# Designing a minibinder for a DUF2294 family protein

The target is a DUF2294 family protein from Actinomycetota, possibly a single domain of it.

Target sequence: MPDRHHSSQQSIASEIAALYKSHYGRGPTSVAVHVVPGAVVCILEDVNSPTQASLLRYGAVDVADATHQRLQIGMADEMRSIVERAVGRPVRVYVPGFNAEDGATTDTFLLDPEEFPA

Starting binder sequence: MSEEDIRELERLAELFVKIVFIIAEHFREKAEREGASPEQKRRYAKWVRQAGQKFSKVLEREVARKAAQ

Computed backbone of the complex, before any changes:
């Protein structure tokens, strides 16, 4: 039986990795995508740019975190479009996460509820 | 708040628990697979807690918004 979530997971992973690469100069080493009823959860590994790595070397962890958060905000509309095209439902809320010390980020997309009688 | 608002908030809370569980399981599996150091495990645990706090705040904001209607 075809699994639409599996195909959507592959396209989301590929396109989000490419988007991060275009802004950071390098892509994550892995993207794990989970499609569940009501949400898409993306977990990316090794997303630190060389600048963020330098900030961490000099103990500026909060600056590295904040810089990444601002970039996530800047990419949000493009990421929403990637997810919406893949799953065929609007994204109503984007919830970013980032841990500079481990170079890991989460991009969580809450989807509009399915239309049901009130 | 209407009954529909309450049900929507309950569905949202259930979804957030599921999302945090997905994130927690990811990092638990990563820690096992990669032999994470004690320091890495502590950072992963902290980040999972922070994710839970973020989703709790989203839920609180939605509760307050619906209560004000």
């Amino acid at each position: 039986m075809p699994d639409r979530h599996h195909s959507s997971q592959q396209s989301i992973a590929s396109e989000i990795a490419a988007l991060y690469k275009s802004h950071y100069g390098r892509g994550p080493t892995s993207v794990a995508v989970h499609v569940v009823p009501g949400a898409v959860v993306c977990i990316l590994e090794d997303v630190n740019s060389p600048t963020q790595a330098s900030l961490l070397r000099y103990g500026a962890v909060d600056v590295a975190d904040a810089t990444h958060q601002r970039l996530q905000i800047g990419m949000a509309d493009e990421m929403r479009s990637i997810v919406e095209r893949a799953v065929g439902r609007p994204v109503r809320v984007y919830v970013p996460g980032f841990n500079a010390e481990d170079g890991a980020t989460t991009d969580t997309f809450l989807l509009d509820p399915e239309e049901f009688p009130a | 708040m209407s009954e529909e608002d309450i049900r929507e908030l309950e569905r949202l809370a259930e979804l957030f628990v599921k999302i945090v569980f997905i994130i927690a399981e990811h990092f638990r599996e990563k820690a096992e697979r990669e032999g994470a150091s004690p320091e890495q495990k502590r950072r992963y645990a902290k980040w999972v807690r922070q994710a839970g706090q973020k989703f709790s705040k989203v839920l609180e904001r939605e509760v307050a918004r619906k209560a004000a209607q």

All structures and outcomes here are computed predictions, untested by experiment.

## The binder's helices against the target's strands

Q: Would you expect Ile22Lys, in the binder's first helix, to loosen its hold on the target?

A: Yes, the predicted hold loosens. Ile22 rests against the target's His34 and Val41. Lysine keeps only His34, and binder Lys18 also loses touch with target Val36. A flexible, charged side chain probably suits this largely nonpolar patch less well. The parent, meaning the best design so far and the basis for each round, remains the starting sequence.

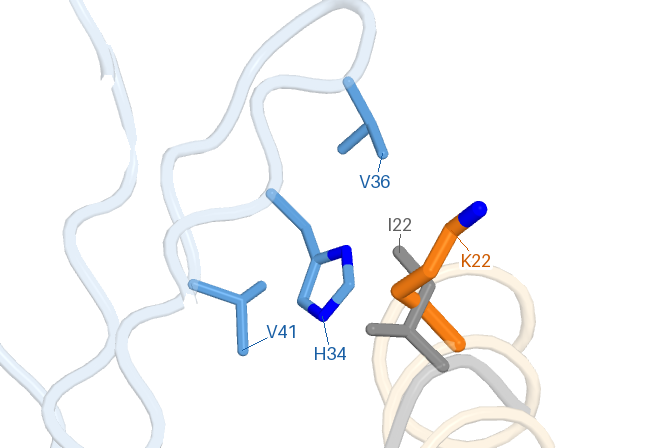
Ile22Lys, with the old side chain in gray, the new one in orange, and target His34, Val36 and Val41 in blue. Throughout, dashed lines are the polar contacts of just the one model drawn; the discussion ignores those that don't recur across predictions.

Q: Would Ile19Asn, a turn earlier, hurt how the binder sticks?

A: Yes, it is predicted to hurt badly. Ile19 fits among target Ala39, Val41 and Thr108, while asparagine reaches only Val41. Binder Ile22 picks up target Val36, but that apparently cannot offset placing a polar amide in a hydrophobic site. The parent stays.

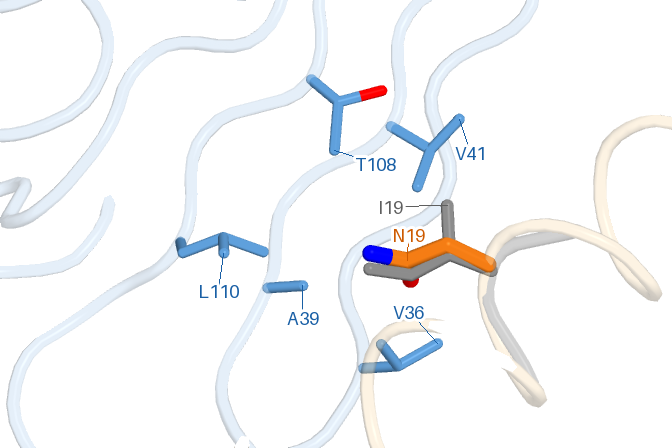
Ile19Asn among target Val36, Ala39, Val41, Thr108 and Leu110.

Q: Is Phe55Val, in the binder's second helix, bad news for binding?

A: Yes, predicted binding suffers. The ring lies against target Val95 and Thr108, whereas valine only grazes Val95 and seems too short to fill the space. Elsewhere, binder Val58 gains target Val93, and binder Trp47 loses target Ala104. Phe55 is retained.

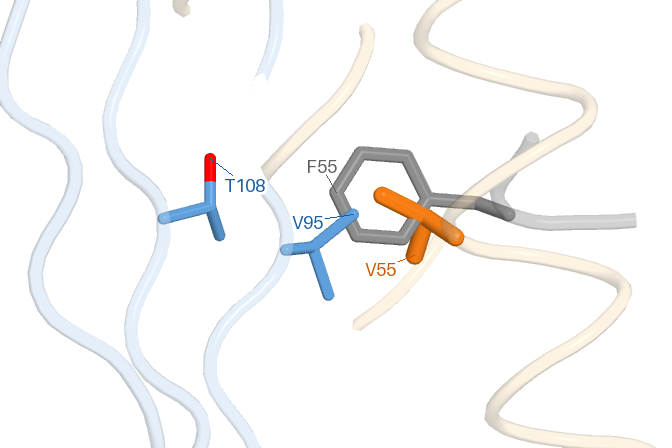
Phe55Val beside target Val95 and Thr108.

Q: Would the Leu15Ala variant be a stronger or a weaker candidate for binding?

A: Weaker, the prediction suggests. From the first helix, Leu15 covers target Gly38 and Ala39, where a loop meets a strand. Alanine merely brushes target Pro37, so leucine's reach probably matters here. The change is dropped.

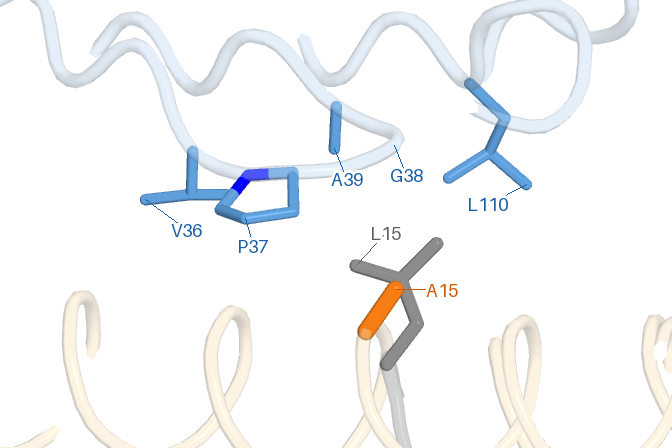
Leu15Ala near target Pro37, Gly38 and Ala39.

Q: A quick check on Lys18Glu, Ile19Ala and Lys54Gln together: gain, loss or wash?

A: A predicted loss. Glu18 preserves the contact with target Val36, but Ala19 gives up target Ala39 and scarcely reaches Val41 and Thr108. Gln54 trades a hydrogen bond to the backbone of target Pro96 for faint contact with it and Val95. Binder Leu15 also loses Ala39. Thinner packing and the missing bond could both contribute, and the parent stays.

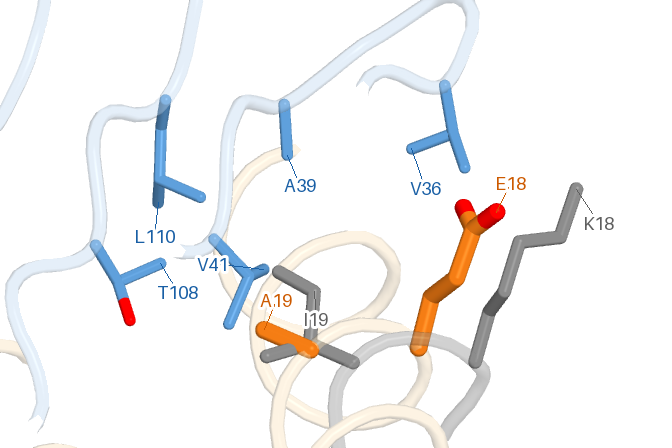
Ile19Ala and Lys18Glu facing target Val36, Ala39, Val41 and Thr108.

## The acidic patch and the neighboring strands

Q: Would you expect His26Ile with Tyr44Arg to loosen the binder's hold?

A: Yes, the modelled hold loosens greatly. Ile26 keeps target Ile43 and adds His34, but cannot make histidine's hydrogen bond to target Glu45. On the second helix, Arg44 replaces packing against target Asp102 with a salt bridge. Binder Ile23 loses target Thr106, while binder Ile22 gains target Val36. Taking a polar partner from Glu45 may be costly, though this round does not separate the changes. Neither is kept.

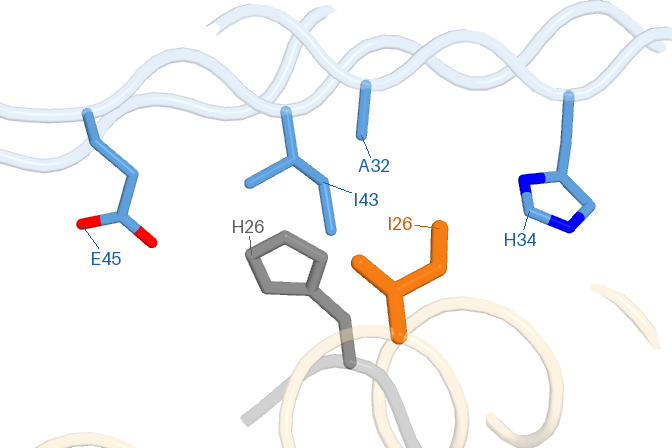
His26Ile beside target Ala32, His34, Ile43 and Glu45.

Q: Would Ile22Val with Phe27Lys hurt how the binder sticks?

A: No, no real effect is predicted. Val22 still meets target His34 and Val41. Lys27 exchanges the ring's contacts with target Ile43 and Ala104 for salt bridges to Glu45 and Asp102. Binder Lys30 and Arg43 lose their own bridges to those acids, so the new pairings may simply replace old ones. Binder Lys18 also leaves target Val36. The parent stays.

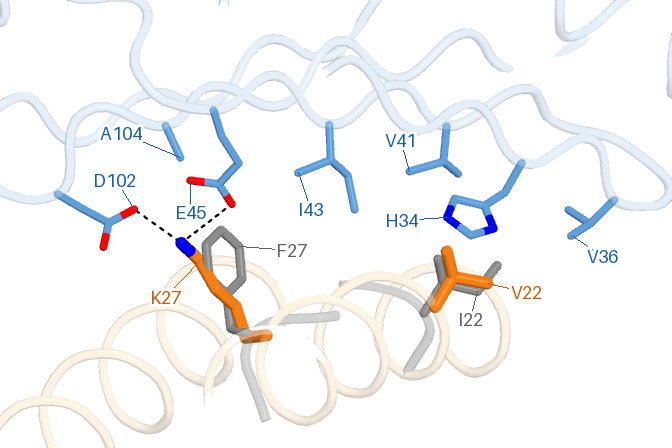
Ile22Val and Phe27Lys with target His34, Val41, Ile43, Glu45, Asp102 and Ala104.

Q: Is the combination of Phe16Ile, Ile22Phe and Ile23Val bad news for binding?

A: Yes, computed binding falls. Ile16 loses phenylalanine's contact with target Leu110. Phe22 keeps target His34 but shifts from Val41 to Val36, and Val23 still meets target Thr106. Binder Glu34 also ends up near target Glu45, where like charges may repel. No single change can be blamed, and none carries forward.

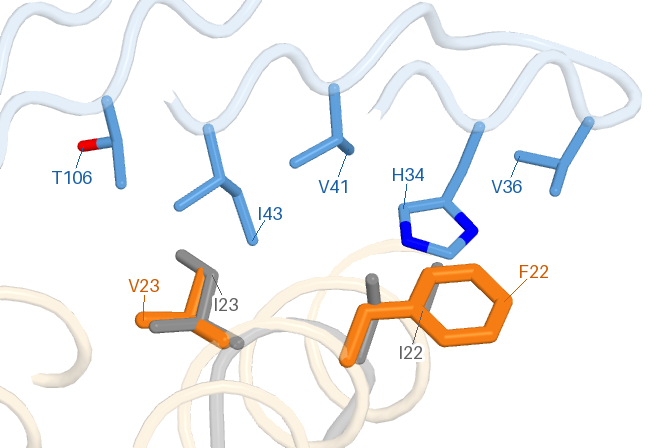
Ile22Phe and Ile23Val against target His34, Val36, Val41, Ile43 and Thr106.

Q: Would Arg43Tyr with Trp47Tyr make a stronger or a weaker candidate?

A: Neither; predicted binding is about equal. Tyr43 stays against target Glu101 but loses Asp102, salt bridge included. Trp47 spans target Gly97 to Asn99 and Ala104 to Thr106. Tyr47 drops Ala104 and Thr105 but hydrogen bonds to the backbones of Gly97, Phe98 and Thr106, and to the Thr106 side chain. These gains and losses may cancel. The parent is unchanged.

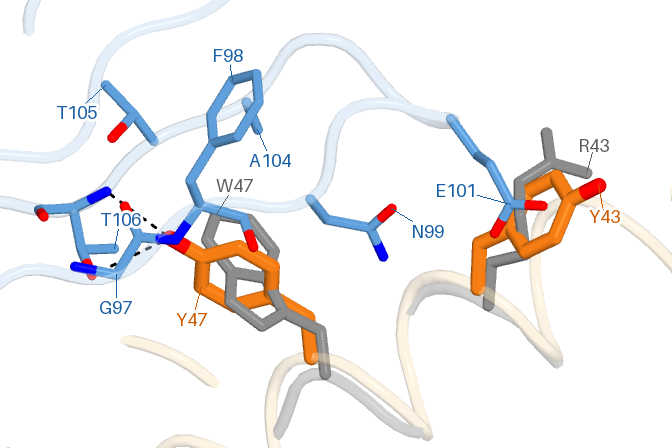
Trp47Tyr and Arg43Tyr near target Gly97, Phe98, Asn99, Glu101 and Thr106.

## Along the first helix

Q: A quick check on Ile22His: gain, loss or wash?

A: A large predicted loss. Histidine leaves target His34 and Val41 for Val36, which binder Lys18 no longer touches. A flat, polar ring seems a poor substitute for a compact, branched hydrocarbon here. Ile22 stays.

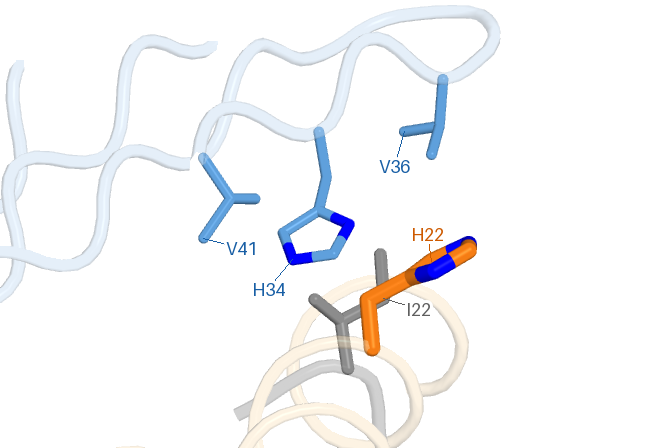
Ile22His beside target His34, Val36 and Val41.

Q: Would you expect Glu8Ile to loosen the binder's hold?

A: No, the predicted hold is essentially unchanged. Glu8 forms a salt bridge with target Arg92, and isoleucine finds no lasting contact. Exposed salt bridges compete with water, which may explain why this one is dispensable. The change is not carried forward.

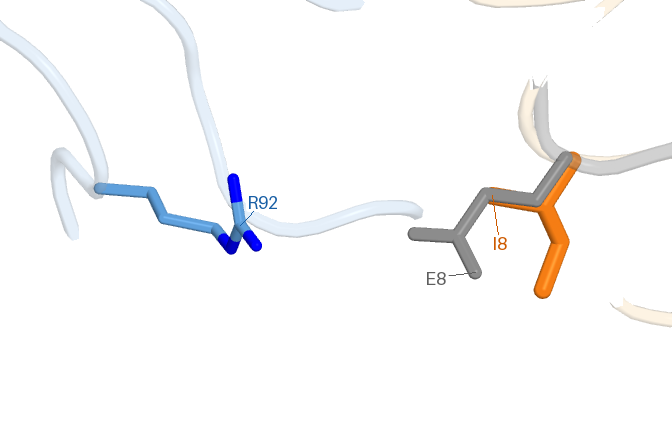
Glu8Ile near target Arg92.

Q: Would Leu15Tyr with Ile22Gly hurt how the binder sticks?

A: Yes, it is predicted to hurt severely. The binder can no longer be placed reliably, so contacts cannot explain the result. In the parent, Leu15 meets target Gly38 and Ala39, and Ile22 meets target His34 and Val41. Tyrosine might crowd the loop, while glycine removes a side chain and tends to destabilize helices. Both are discarded.

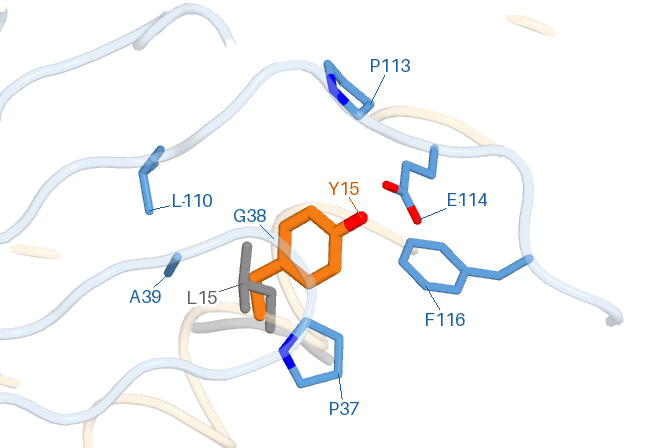
Leu15Tyr with target Pro37, Gly38, Ala39, Leu110 and Phe116.

Q: Is Phe16Trp with Ile22Val bad news for binding?

A: Yes, predicted binding suffers greatly. Val22 preserves the contacts with target His34 and Val41, but Trp16 loses target Leu110 and finds no stable replacement. Since valine is tolerated alongside Phe27Lys, suspicion falls on the bulky tryptophan, although it is not tested alone. The parent stays.

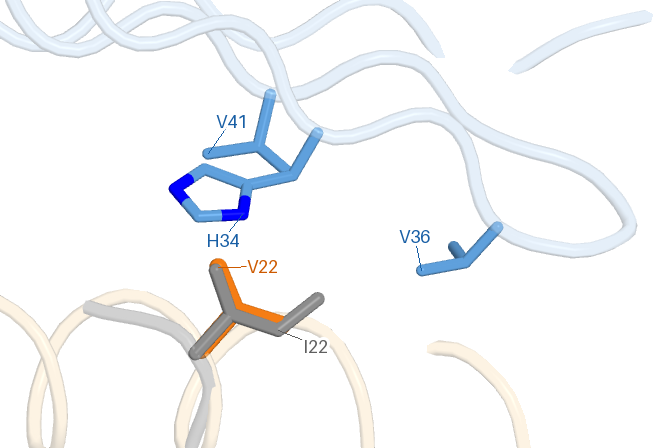
Ile22Val facing target His34, Val36 and Val41.

Q: Would the Phe27Tyr variant be a stronger or a weaker candidate?

A: Stronger, according to the prediction. Tyrosine lies against target Ile43 and Ala104 just as phenylalanine does, and binder Trp47 loses target Ala104 and Thr105, so the contacts do not explain the gain. A hydroxyl may suit the polar surroundings while the ring preserves the packing. This design becomes the parent.

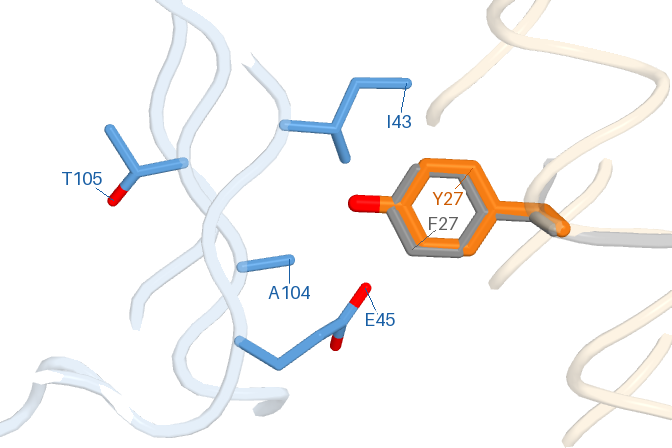
Phe27Tyr among target Ile43, Glu45, Ala104 and Thr105.

## Both helices across the sheet

Q: A quick check on Phe16Leu with Trp47Phe: gain, loss or wash?

A: A predicted gain. Leu16 maintains the contact with target Leu110. Phe47 keeps target Gly97, Phe98 and Asn99 and adds Ala104 and Thr106. Binder Ile23 and Arg43 gain packing against target Val41 and Asp102 respectively, while binder Lys18 loses target Val36. The smaller hydrophobic side chains may let the helices settle better, but credit belongs to the pair. Both enter the parent.

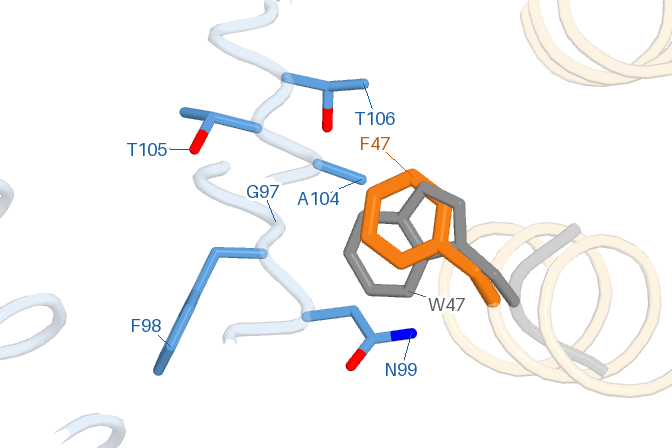
Trp47Phe against target Gly97, Phe98, Asn99, Ala104 and Thr106.

Q: Would you expect His26Tyr to loosen the binder's hold?

A: No, the computed hold stays about the same. Like histidine, tyrosine touches target Ile43 and hydrogen bonds to Glu45. It also leans on target Ala32 and Glu45, to no evident benefit. Either ring seems able to supply both packing and a polar partner. The parent keeps His26.

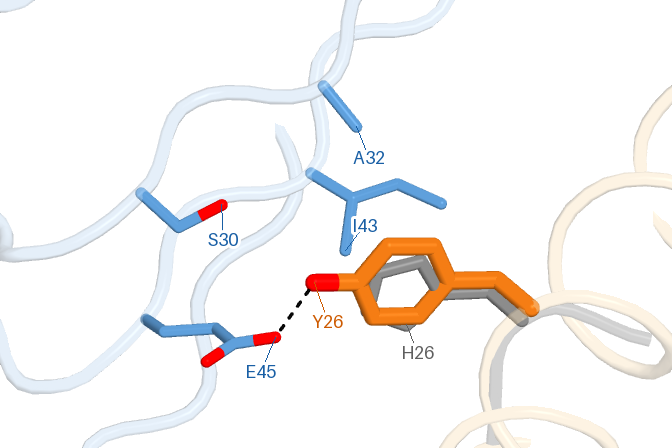
His26Tyr beside target Ser30, Ala32, Ile43 and Glu45.

Q: Would Ile23Leu, Phe47Leu and Ala51Val together hurt how the binder sticks?

A: No, they are predicted to help. Leu23 keeps target Thr106 and moves from Val41 to Ile43. Leu47 retains target Gly97, Phe98 and Ala104 but releases Asn99 and Thr106. Val51 lightly touches target Val95, Pro96, Gly97 and Thr106, where alanine has no consistent contact. Binder Tyr27 gains Thr106, and binder Arg43 gains Asn99 while losing its packing against target Asp102. Redistributing hydrophobic bulk may improve the fit, though no change is isolated. All three join the parent.

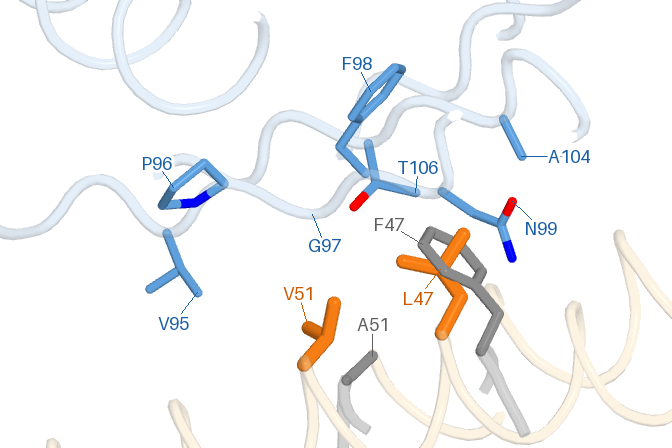
Phe47Leu and Ala51Val near target Val95, Pro96, Gly97, Phe98, Ala104 and Thr106.

Q: Is Tyr44Arg on its own bad news for binding?

A: No, the prediction is neutral. Arginine keeps tyrosine's contact with target Asp102 and adds a salt bridge, but binder Arg43 loses its bridge to the same acid, suggesting another exchange of partners. Binder Tyr27 also loses target Thr106. This points toward His26Ile as the trouble in the earlier pairing, although the parent has since changed. Tyr44 stays.

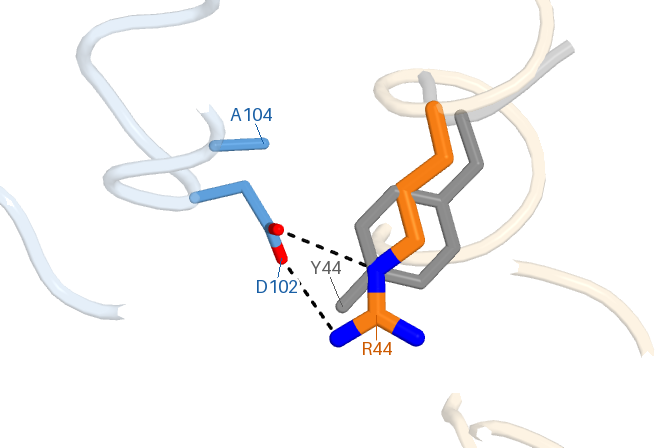
Tyr44Arg beside target Asp102 and Ala104.

Q: Would Leu16Ile, Leu47Asn and Phe55Trp make a stronger or a weaker candidate?

A: Far weaker, by the prediction. Ile16 loses target Leu110, and Asn47 exchanges target Gly97, Phe98 and Ala104 for Asn99. Trp55 keeps target Val95 and Thr108, adds Val93, Phe109 and Leu110, and hydrogen bonds to Thr108. Binder Leu12 and Leu15 gain Leu110, Leu15 leaves target Ala39, and binder Ile22 gains target Val41. The lost hydrophobic packing at binder positions 16 and 47 may outweigh these additions, or tryptophan may disturb the fit. The parent stays.

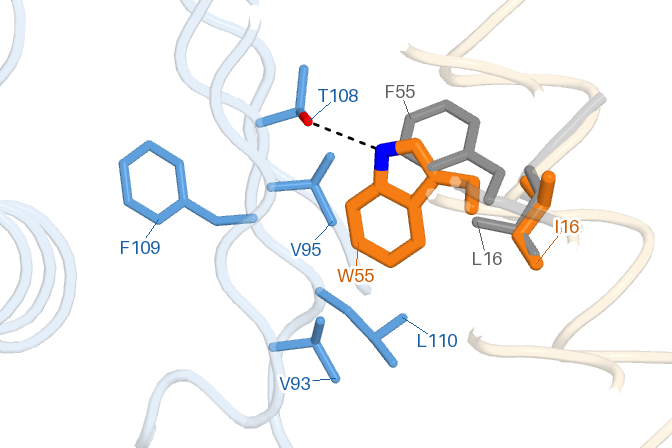
Phe55Trp and Leu16Ile with target Val93, Val95, Thr108, Phe109 and Leu110.

## The whole interface

The best design carries Phe16Leu, Ile23Leu, Phe27Tyr, Trp47Leu and Ala51Val. It is predicted to bind far better than the start, and its interface is modelled with confidence.

Final binder sequence: MSEEDIRELERLAELLVKIVFILAEHYREKAEREGASPEQKRRYAKLVRQVGQKFSKVLEREVARKAAQ

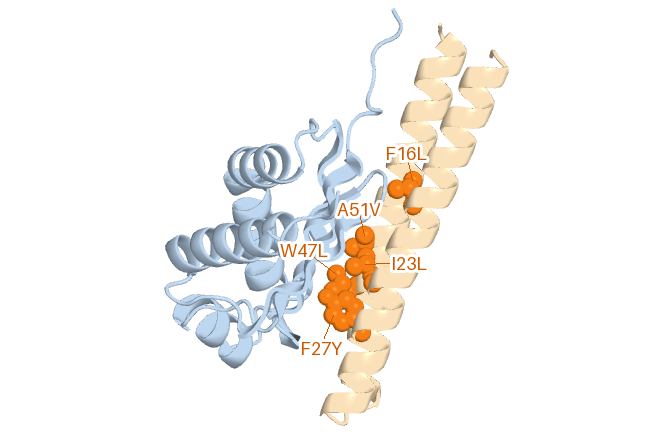
The final complex, with the target in pale blue, the binder in pale orange, and side chains that differ from the start as orange spheres.

The predictions favor a binder that lays well-fitted hydrophobic side chains across the target's strands. Single changes give the clearest support to Leu15 against target Gly38 and Ala39, Ile19 against target Ala39, Val41 and Thr108, Ile22 against target His34, and Phe55 against target Val95 and Thr108. Grouped changes favor leucine at binder positions 16, 23 and 47, with valine at 51.

Near the target's acidic residues, the predictions favor tyrosine at binder position 27 and, at 26, a ring that can hydrogen bond to target Glu45. Binder Lys30 and Arg43 already pair with target Glu45 and Asp102, and further positive charges tend to displace those bridges with no predicted gain.

The choices to avoid are shortened side chains at binder positions 15, 19 and 55, and polar or charged ones at 19 and 22. With less certainty, because they appear only in combinations, the predictions also disfavor isoleucine or tryptophan at 16, glycine or phenylalanine at 22, isoleucine at 26 and asparagine at 47.